The binder covered a patch of the CdiI C-terminal domain-containing protein from Sorangium cellulosum made up of helices, short stretches of strand and neighboring loops. The designs were 70-residue minibinders that met this surface mainly through their first and third helices.

Target sequence: MGLIGERTRLAVDIGECWEGSKQNQHIKVWLGGKDITSVDDVVYLPTFYNNLKNDIEKLKSYAYVSTDDDPSDEALFAHFEATDAVQHRILSLDSTTMSARCYYVYSPDSSYIIFSYWDERHEPRSEAGRVFRVDIEREEIIDTLQEALQNISTKWY

Starting binder: GINLTPPVQPALLEGDELIDKAMRSGLDEDYREAVAAIEAHMAESNPEDAQILSELRDHFERAWRKYKAQ

Structure prediction before any mutation:
Amino acid sequence: MGLIGERTRLAVDIGECWEGSKQNQHIKVWLGGKDITSVDDVVYLPTFYNNLKNDIEKLKSYAYVSTDDDPSDEALFAHFEATDAVQHRILSLDSTTMSARCYYVYSPDSSYIIFSYWDERHEPRSEAGRVFRVDIEREEIIDTLQEALQNISTKWY
Amino acid sequence: GINLTPPVQPALLEGDELIDKAMRSGLDEDYREAVAAIEAHMAESNPEDAQILSELRDHFERAWRKYKAQ
Repeated sequence: MGLIGERTRLAVDIGECWEGSKQNQHIKVWLGGKDITSVDDVVYLPTFYNNLKNDIEKLKSYAYVSTDDDPSDEALFAHFEATDAVQHRILSLDSTTMSARCYYVYSPDSSYIIFSYWDERHEPRSEAGRVFRVDIEREEIIDTLQEALQNISTKWY
Repeated sequence: GINLTPPVQPALLEGDELIDKAMRSGLDEDYREAVAAIEAHMAESNPEDAQILSELRDHFERAWRKYKAQ
């Protein structure tokens, strides 16, 4: 078991099987130094695997979109939520472990993820409703997720 | 392996979307809707695919019990 990536940007920490299960795994995901699996870190591996695979495919095919504005991170997050911006949504993971909603943004001069905790059980409560940002290159995201998929695939027997 | 057959992959992801709705709302109605949808897909699936969907349902029930206990 081990840490893949960098906690200060994006990391996947693959833990032990949950109670001897082959299909349920303790996995923590770190984004910008924060644990986005803070409430429940037990994933169902087929869902987690397929969501990560779809994230990688989405990132590889992500078309650059020029914006006319320079919105704050909070305004941009609110816009993505209001428009159901599925093309920007990443790190869906497993819906029982996801305590934050995450969106990827790519422009000529920047590559970053914005995220916000939605789960009321997340501590500290002072983070509720706040939007966080992590600057991270698209290829680092892809490489981290690909390595996580590789690790998971060697254990799923 | 971990490559899902085409029929089970869409059902798995549809189930996960309904689980997302239930976890975000906390409503028992949404929980029941998600479980019912997963079980409907199980009934239409071969035994191997149905087992995967039953594992998803069991995983969700564990998470739901933990959520409701808090």

All structures and outcomes were computed rather than measured, with each change judged by how a predictive model rated the interface. Every mutant was built on and compared with the reference, the best design up to that point. Substitutions always refer to the binder.

## Mutant 1: position 59

His59 to Arg sharply reduced predicted binding. From helix 3, the histidine had hydrogen-bonded to target Asn24, Asp94 and Thr96 and packed against Val42, Val43 and Tyr44. The mutant could not be placed reliably on the target, perhaps because a long, charged side chain fitted this partly hydrophobic site poorly.

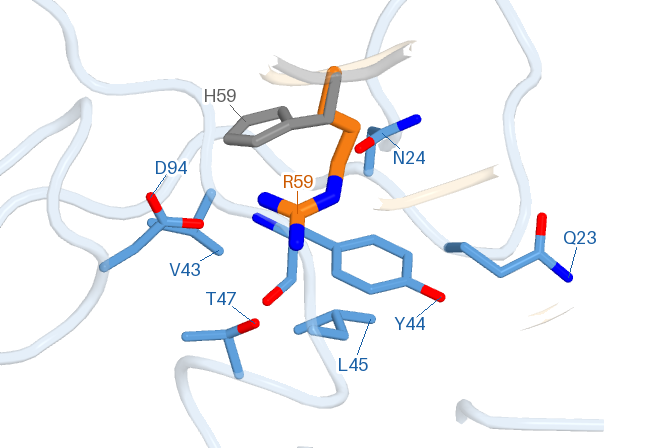
His59 to Arg, overlaid on the reference pose, with the old side chain gray, the new one orange and target residues, including Asn24, Tyr44 and Asp94, blue. Each close-up shows one of several predicted models, with close polar atoms joined by dashes; the text follows the consensus of the predictions, so the two can differ.

## Mutant 2: position 16

Asp16 to Thr was disfavored by the calculation. The helix 1 aspartate had packed against target Thr47 and hydrogen-bonded to Asn51 and Ser95, whereas threonine only grazed Thr47. Losing those bonds apparently outweighed removing a negative charge near target Asp94.

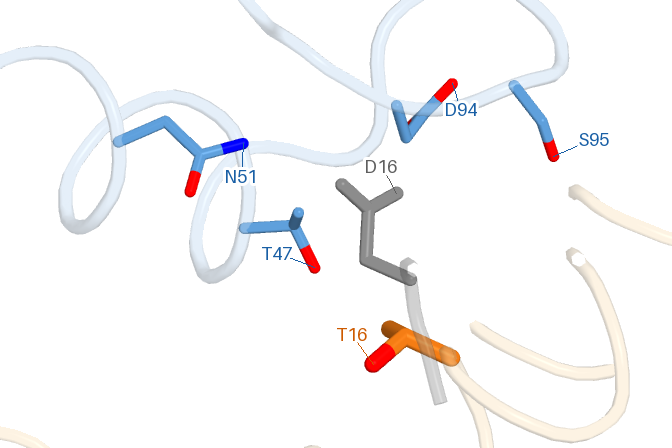
Asp16 to Thr, with target Thr47, Asn51, Asp94 and Ser95.

## Mutant 3: positions 19, 56 and 59

Together, Ile19 to Ala, Leu56 to Tyr and His59 to Met made predicted affinity fall steeply. Ile19 had rested on target Ser95 and Leu56 on Tyr44, and methionine lacked the histidine's polar ring. No dependable pose emerged, and the loss could not be assigned to one substitution.

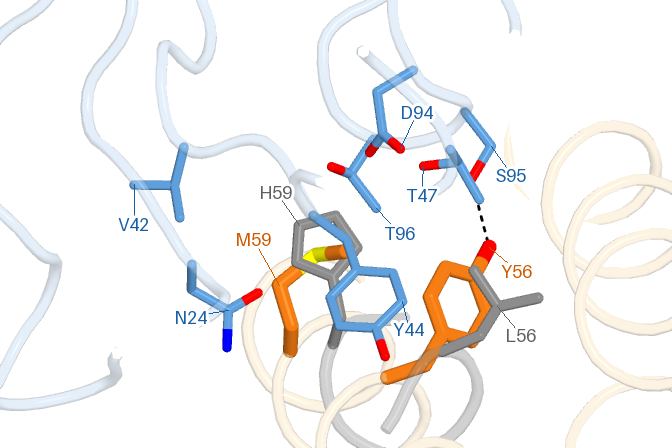
His59 to Met and Leu56 to Tyr, with target Asn24, Tyr44, Asp94 and Thr96.

## Mutant 4: position 59

His59 to Trp left predicted binding about unchanged, and the reference stayed. Tryptophan gave up the histidine's hydrogen bonds but packed into much the same site and bonded to the backbone of target Val42. The pose shifted, with binder Asp16 losing contacts and Glu55 gaining bonds to target Ser21, Lys22 and Gln23. A ring with a hydrogen-bond donor seemed an acceptable replacement.

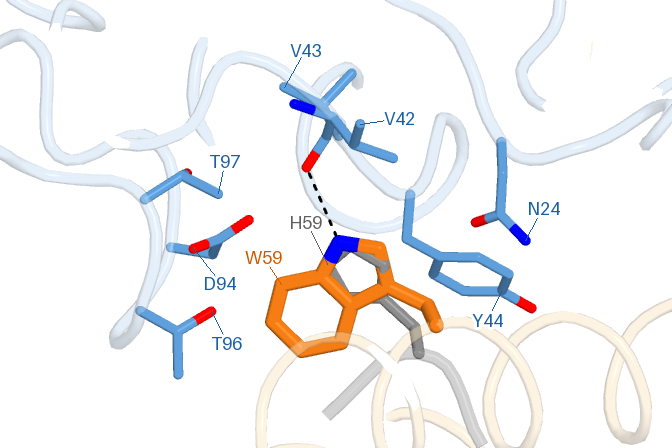
His59 to Trp, with target Asn24, Val42, Val43, Tyr44 and Asp94.

## Mutant 5: position 56

Leu56 to Ser was far inferior by the score. Serine still touched target Tyr44, but a small hydroxyl side chain probably covered the aromatic ring much less well than leucine had. On the other helix, binder Asp16 also lost contact with target Thr47 and Asn51.

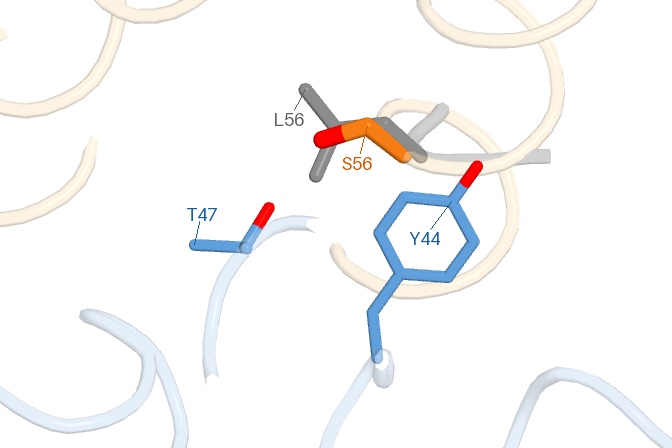
Leu56 to Ser, with target Tyr44 and Thr47.

## Mutant 6: positions 9, 13 and 56

The combination of Gln9 to Asp, Leu13 to Ile and Leu56 to Phe was predicted to diminish binding greatly. The shorter aspartate lost the glutamine's hydrogen bond and packing with target Asn50, and Ile13 lost an already marginal contact. Phe56 reached target Thr47 as well as Tyr44, but its individual effect was unresolved.

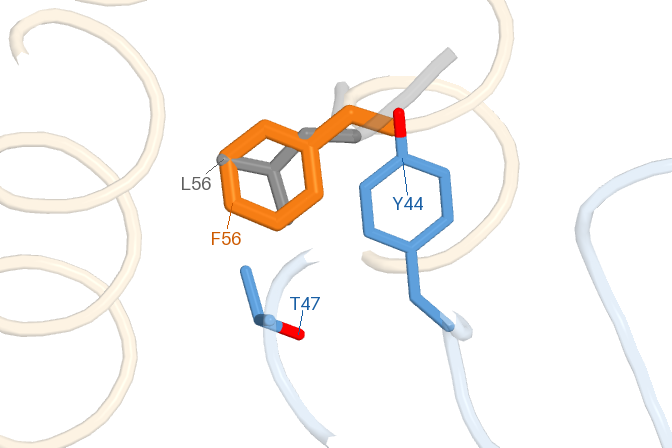
Leu56 to Phe, with target Tyr44 and Thr47.

## Mutant 7: positions 52, 59 and 70

With Ile52 to Lys, His59 to Phe and Gln70 to Trp, predicted affinity dropped a long way. Lys52 kept the backbone bond to target Tyr44, and Trp70 lay against Glu120 and Arg121. Phe59 filled the histidine's site without hydrogen bonding, the pose moved, and binder Asp16 lost its bond to target Asn51. The added packing may not have repaid the lost polar contacts.

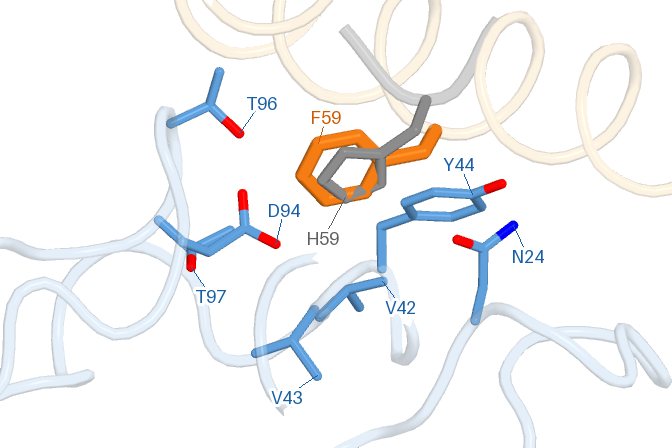
His59 to Phe, with target Val42, Tyr44, Asp94 and Thr96.

## Mutant 8: positions 20, 62 and 70

Asp20 to Phe, Arg62 to Trp and Gln70 to Arg were strongly disfavored as a set by the calculation. The salt bridges from Asp20 to target Arg101 and from Arg62 to target Asp40 disappeared, leaving the new rings with packing alone. Arg70 no longer held contact with target Arg121, and the binder shifted. The missing charge pairs were a plausible cause, though neither was tested separately.

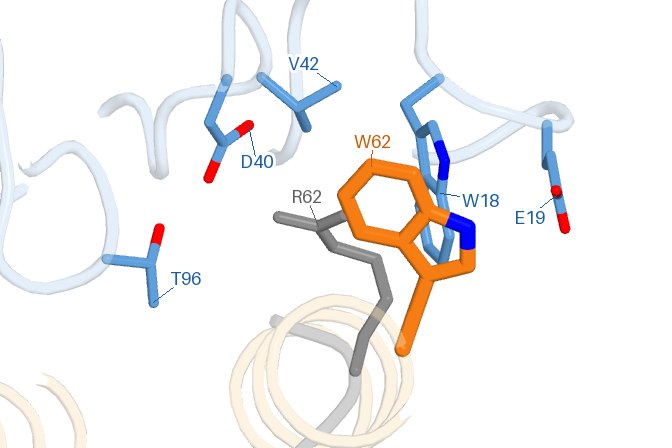
Arg62 to Trp, with target Trp18, Asp40 and Val42.

## Mutant 9: position 2

Ile2 to Leu improved predicted binding and became the reference. In the N-terminal loop, isoleucine had packed only against target Tyr49. Leucine also reached Leu45, Pro46, Ile152 and Trp156, and its backbone hydrogen-bonded to Asn50. Moving the branch point one carbon outward may have let the loop settle better against this hydrophobic patch.

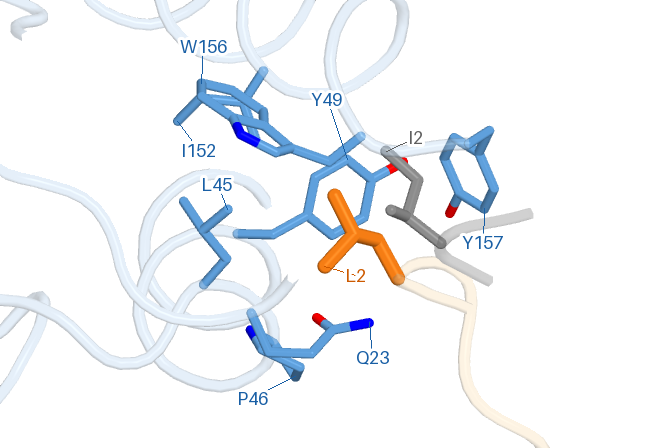
Ile2 to Leu, with target Leu45, Pro46, Tyr49, Ile152 and Trp156.

## Mutant 10: position 9

Gln9 to Glu caused a large fall in predicted affinity. The glutamine had packed against and hydrogen-bonded to target Asn50, but glutamate made no lasting contact. Binder Leu2 also lost its hold on target Leu45, Pro46 and Asn50, suggesting that the N-terminal region had loosened in this sequence context.

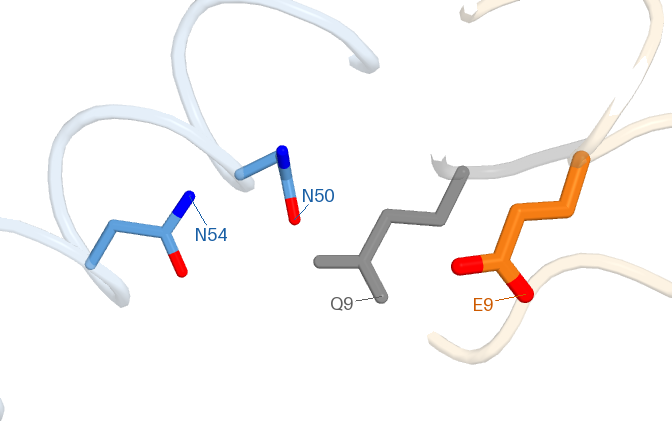
Gln9 to Glu, with target Asn50 and Asn54.

## Mutant 11: positions 9, 10 and 16

Gln9 to Glu, Pro10 to Ala and Asp16 to Asn were jointly superior by the score, and all three joined Leu2 in the reference. This time Glu9 engaged target Asn50 and formed a salt bridge with Lys53. Asn16 lost the bond to target Asn51 but kept those to Ser95, without placing a negative charge near Asp94. Neither residue at position 10 made steady target contact, although replacing proline could have altered the start of helix 1.

Since Glu9 alone had been disfavored, one or both accompanying substitutions evidently mattered, but their contributions were not separated.

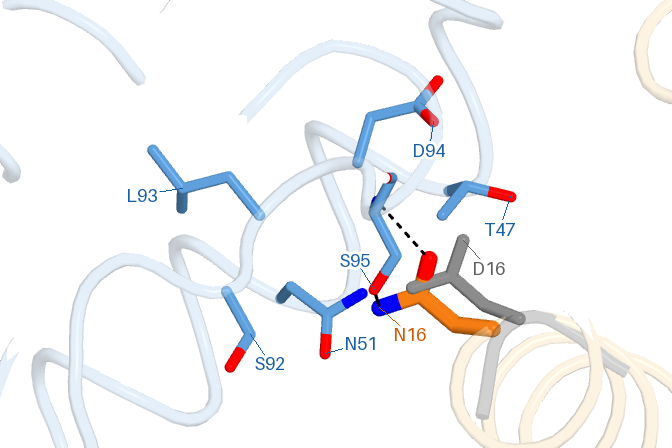
Asp16 to Asn, with target Thr47, Asn51, Asp94 and Ser95.

## Mutant 12: position 52

Predicted binding was essentially unchanged by Ile52 to Leu, which was not kept. Both residues packed against target Tyr44 and bonded to it through their backbone, and leucine also touched Pro46. Either aliphatic shape appeared adequate here.

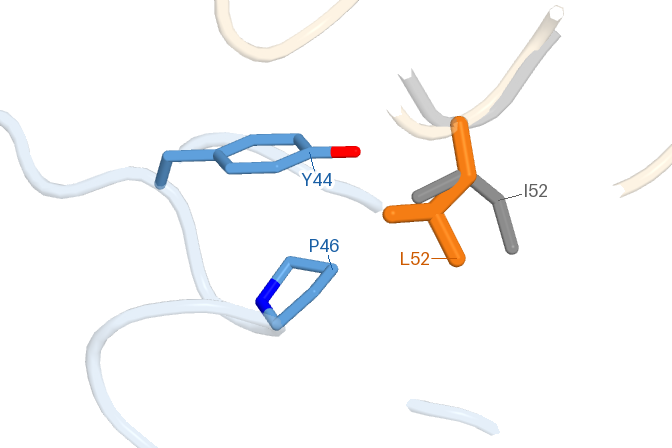
Ile52 to Leu, with target Tyr44 and Pro46.

## Mutant 13: position 70

Gln70 to Met made no real difference to predicted affinity, so glutamine stayed. At the C-terminus, both side chains lay against target Arg121, suggesting that this contact did not need the amide.

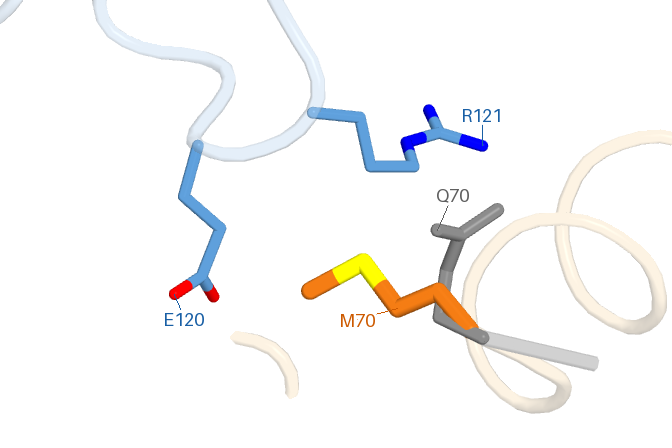
Gln70 to Met, with target Glu120 and Arg121.

## Mutant 14: positions 24, 52 and 55

Arg24 to Asp, Ile52 to Gln and Glu55 to Tyr together reduced predicted binding severely. The charge reversal removed a salt bridge to target Glu81 and packing against Arg101 and Trp118. Gln52 traded packing on target Tyr44 for Gln23, while Tyr55 gained contacts along Lys22 to Asn24 but lost the hydrogen bond to Tyr44. Binder Glu9 also let go of target Asn50 and Lys53, so the disruption was widespread and had no single clear source.

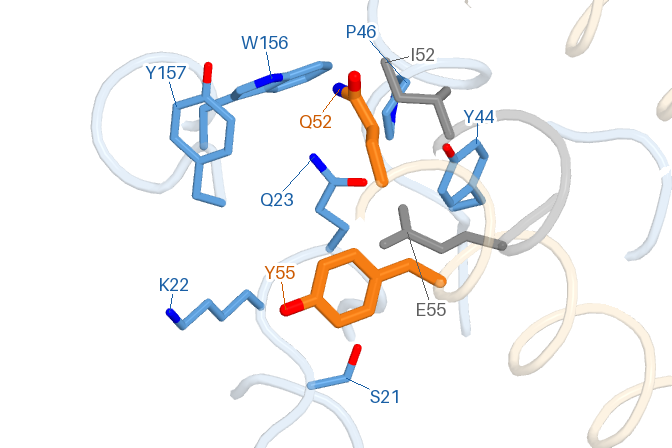
Glu55 to Tyr and Ile52 to Gln, with target Lys22, Gln23 and Tyr44.

## Mutant 15: positions 9, 12 and 52

The calculation heavily disfavored Glu9 to Lys combined with Leu12 to Val and Ile52 to Val. Lysine could not pair with target Lys53 and only brushed Asn50. The shorter valines lost packing, Val12 on target Pro46 and Val52 on Tyr44, and binder Asn16 lost contacts with target Thr47 and Ser95. Both charge and reduced bulk could have contributed.

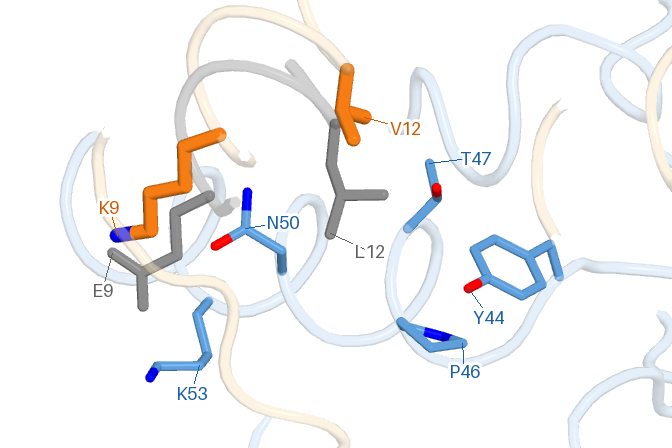
Glu9 to Lys and Leu12 to Val, with target Pro46, Thr47, Asn50 and Lys53.

## Mutant 16: position 2

Leu2 to Arg held predicted binding about level and was not adopted. Arginine gave up the packing against target Pro46, Tyr49 and Trp156, making only glancing contact with Gln23, Trp156 and Tyr157, while binder Lys66 gained a salt bridge to target Asp40. The contacts did not readily explain this tolerance, but hydrophobic packing at position 2 seemed dispensable in this background.

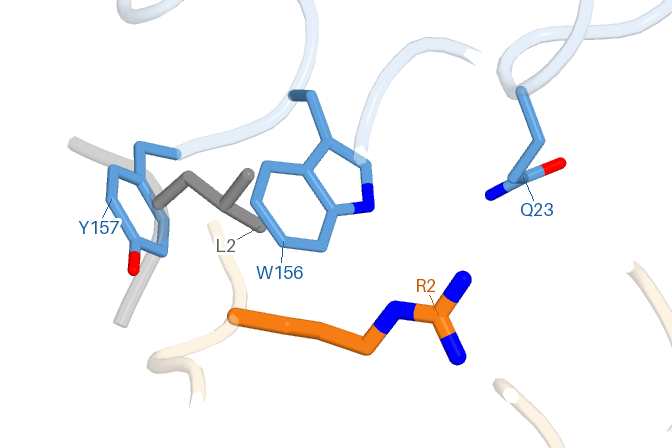
Leu2 to Arg, with the old binder overlaid on the new pose beside target Gln23, Trp156 and Tyr157.

## The final design

Mutant 11 was the best overall, carrying Ile2 to Leu, Gln9 to Glu, Pro10 to Ala and Asp16 to Asn. Its interface was modelled with confidence, and its predicted binding was far better than that of the starting binder.

Final binder: GLNLTPPVEAALLEGNELIDKAMRSGLDEDYREAVAAIEAHMAESNPEDAQILSELRDHFERAWRKYKAQ

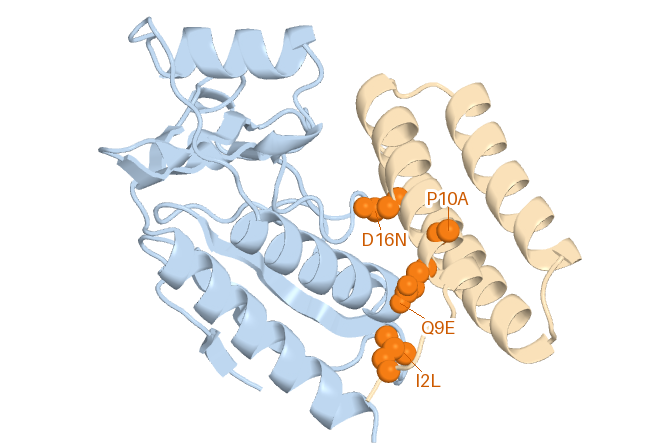
The final complex, with the target pale blue, the binder pale orange and the changed side chains as orange spheres.

## What the predictions favored

On helix 3, the predictions favored leucine at binder position 56 and isoleucine or leucine at 52, covering target Tyr44. Position 59 suited a ring able to donate a hydrogen bond, either histidine or tryptophan. Arginine at 59 and serine at 56 were the clearest things to avoid there.

On helix 1, they favored Asn16 bonding to target Ser95 near acidic Asp94, together with Ala10 and a Glu9 paired with target Lys53. These were supported only as a group: glutamate at 9 alone was disfavored, as was threonine at 16.

The best design also kept Leu12 against target Pro46 and salt bridges from binder Asp20, Arg24 and Arg62 to target Arg101, Glu81 and Asp40, respectively. Removing any of these accompanied large predicted losses, though always alongside other substitutions. The chain ends were more permissive: leucine was favored over isoleucine at position 2, arginine later matched it, and position 70 accepted glutamine or methionine.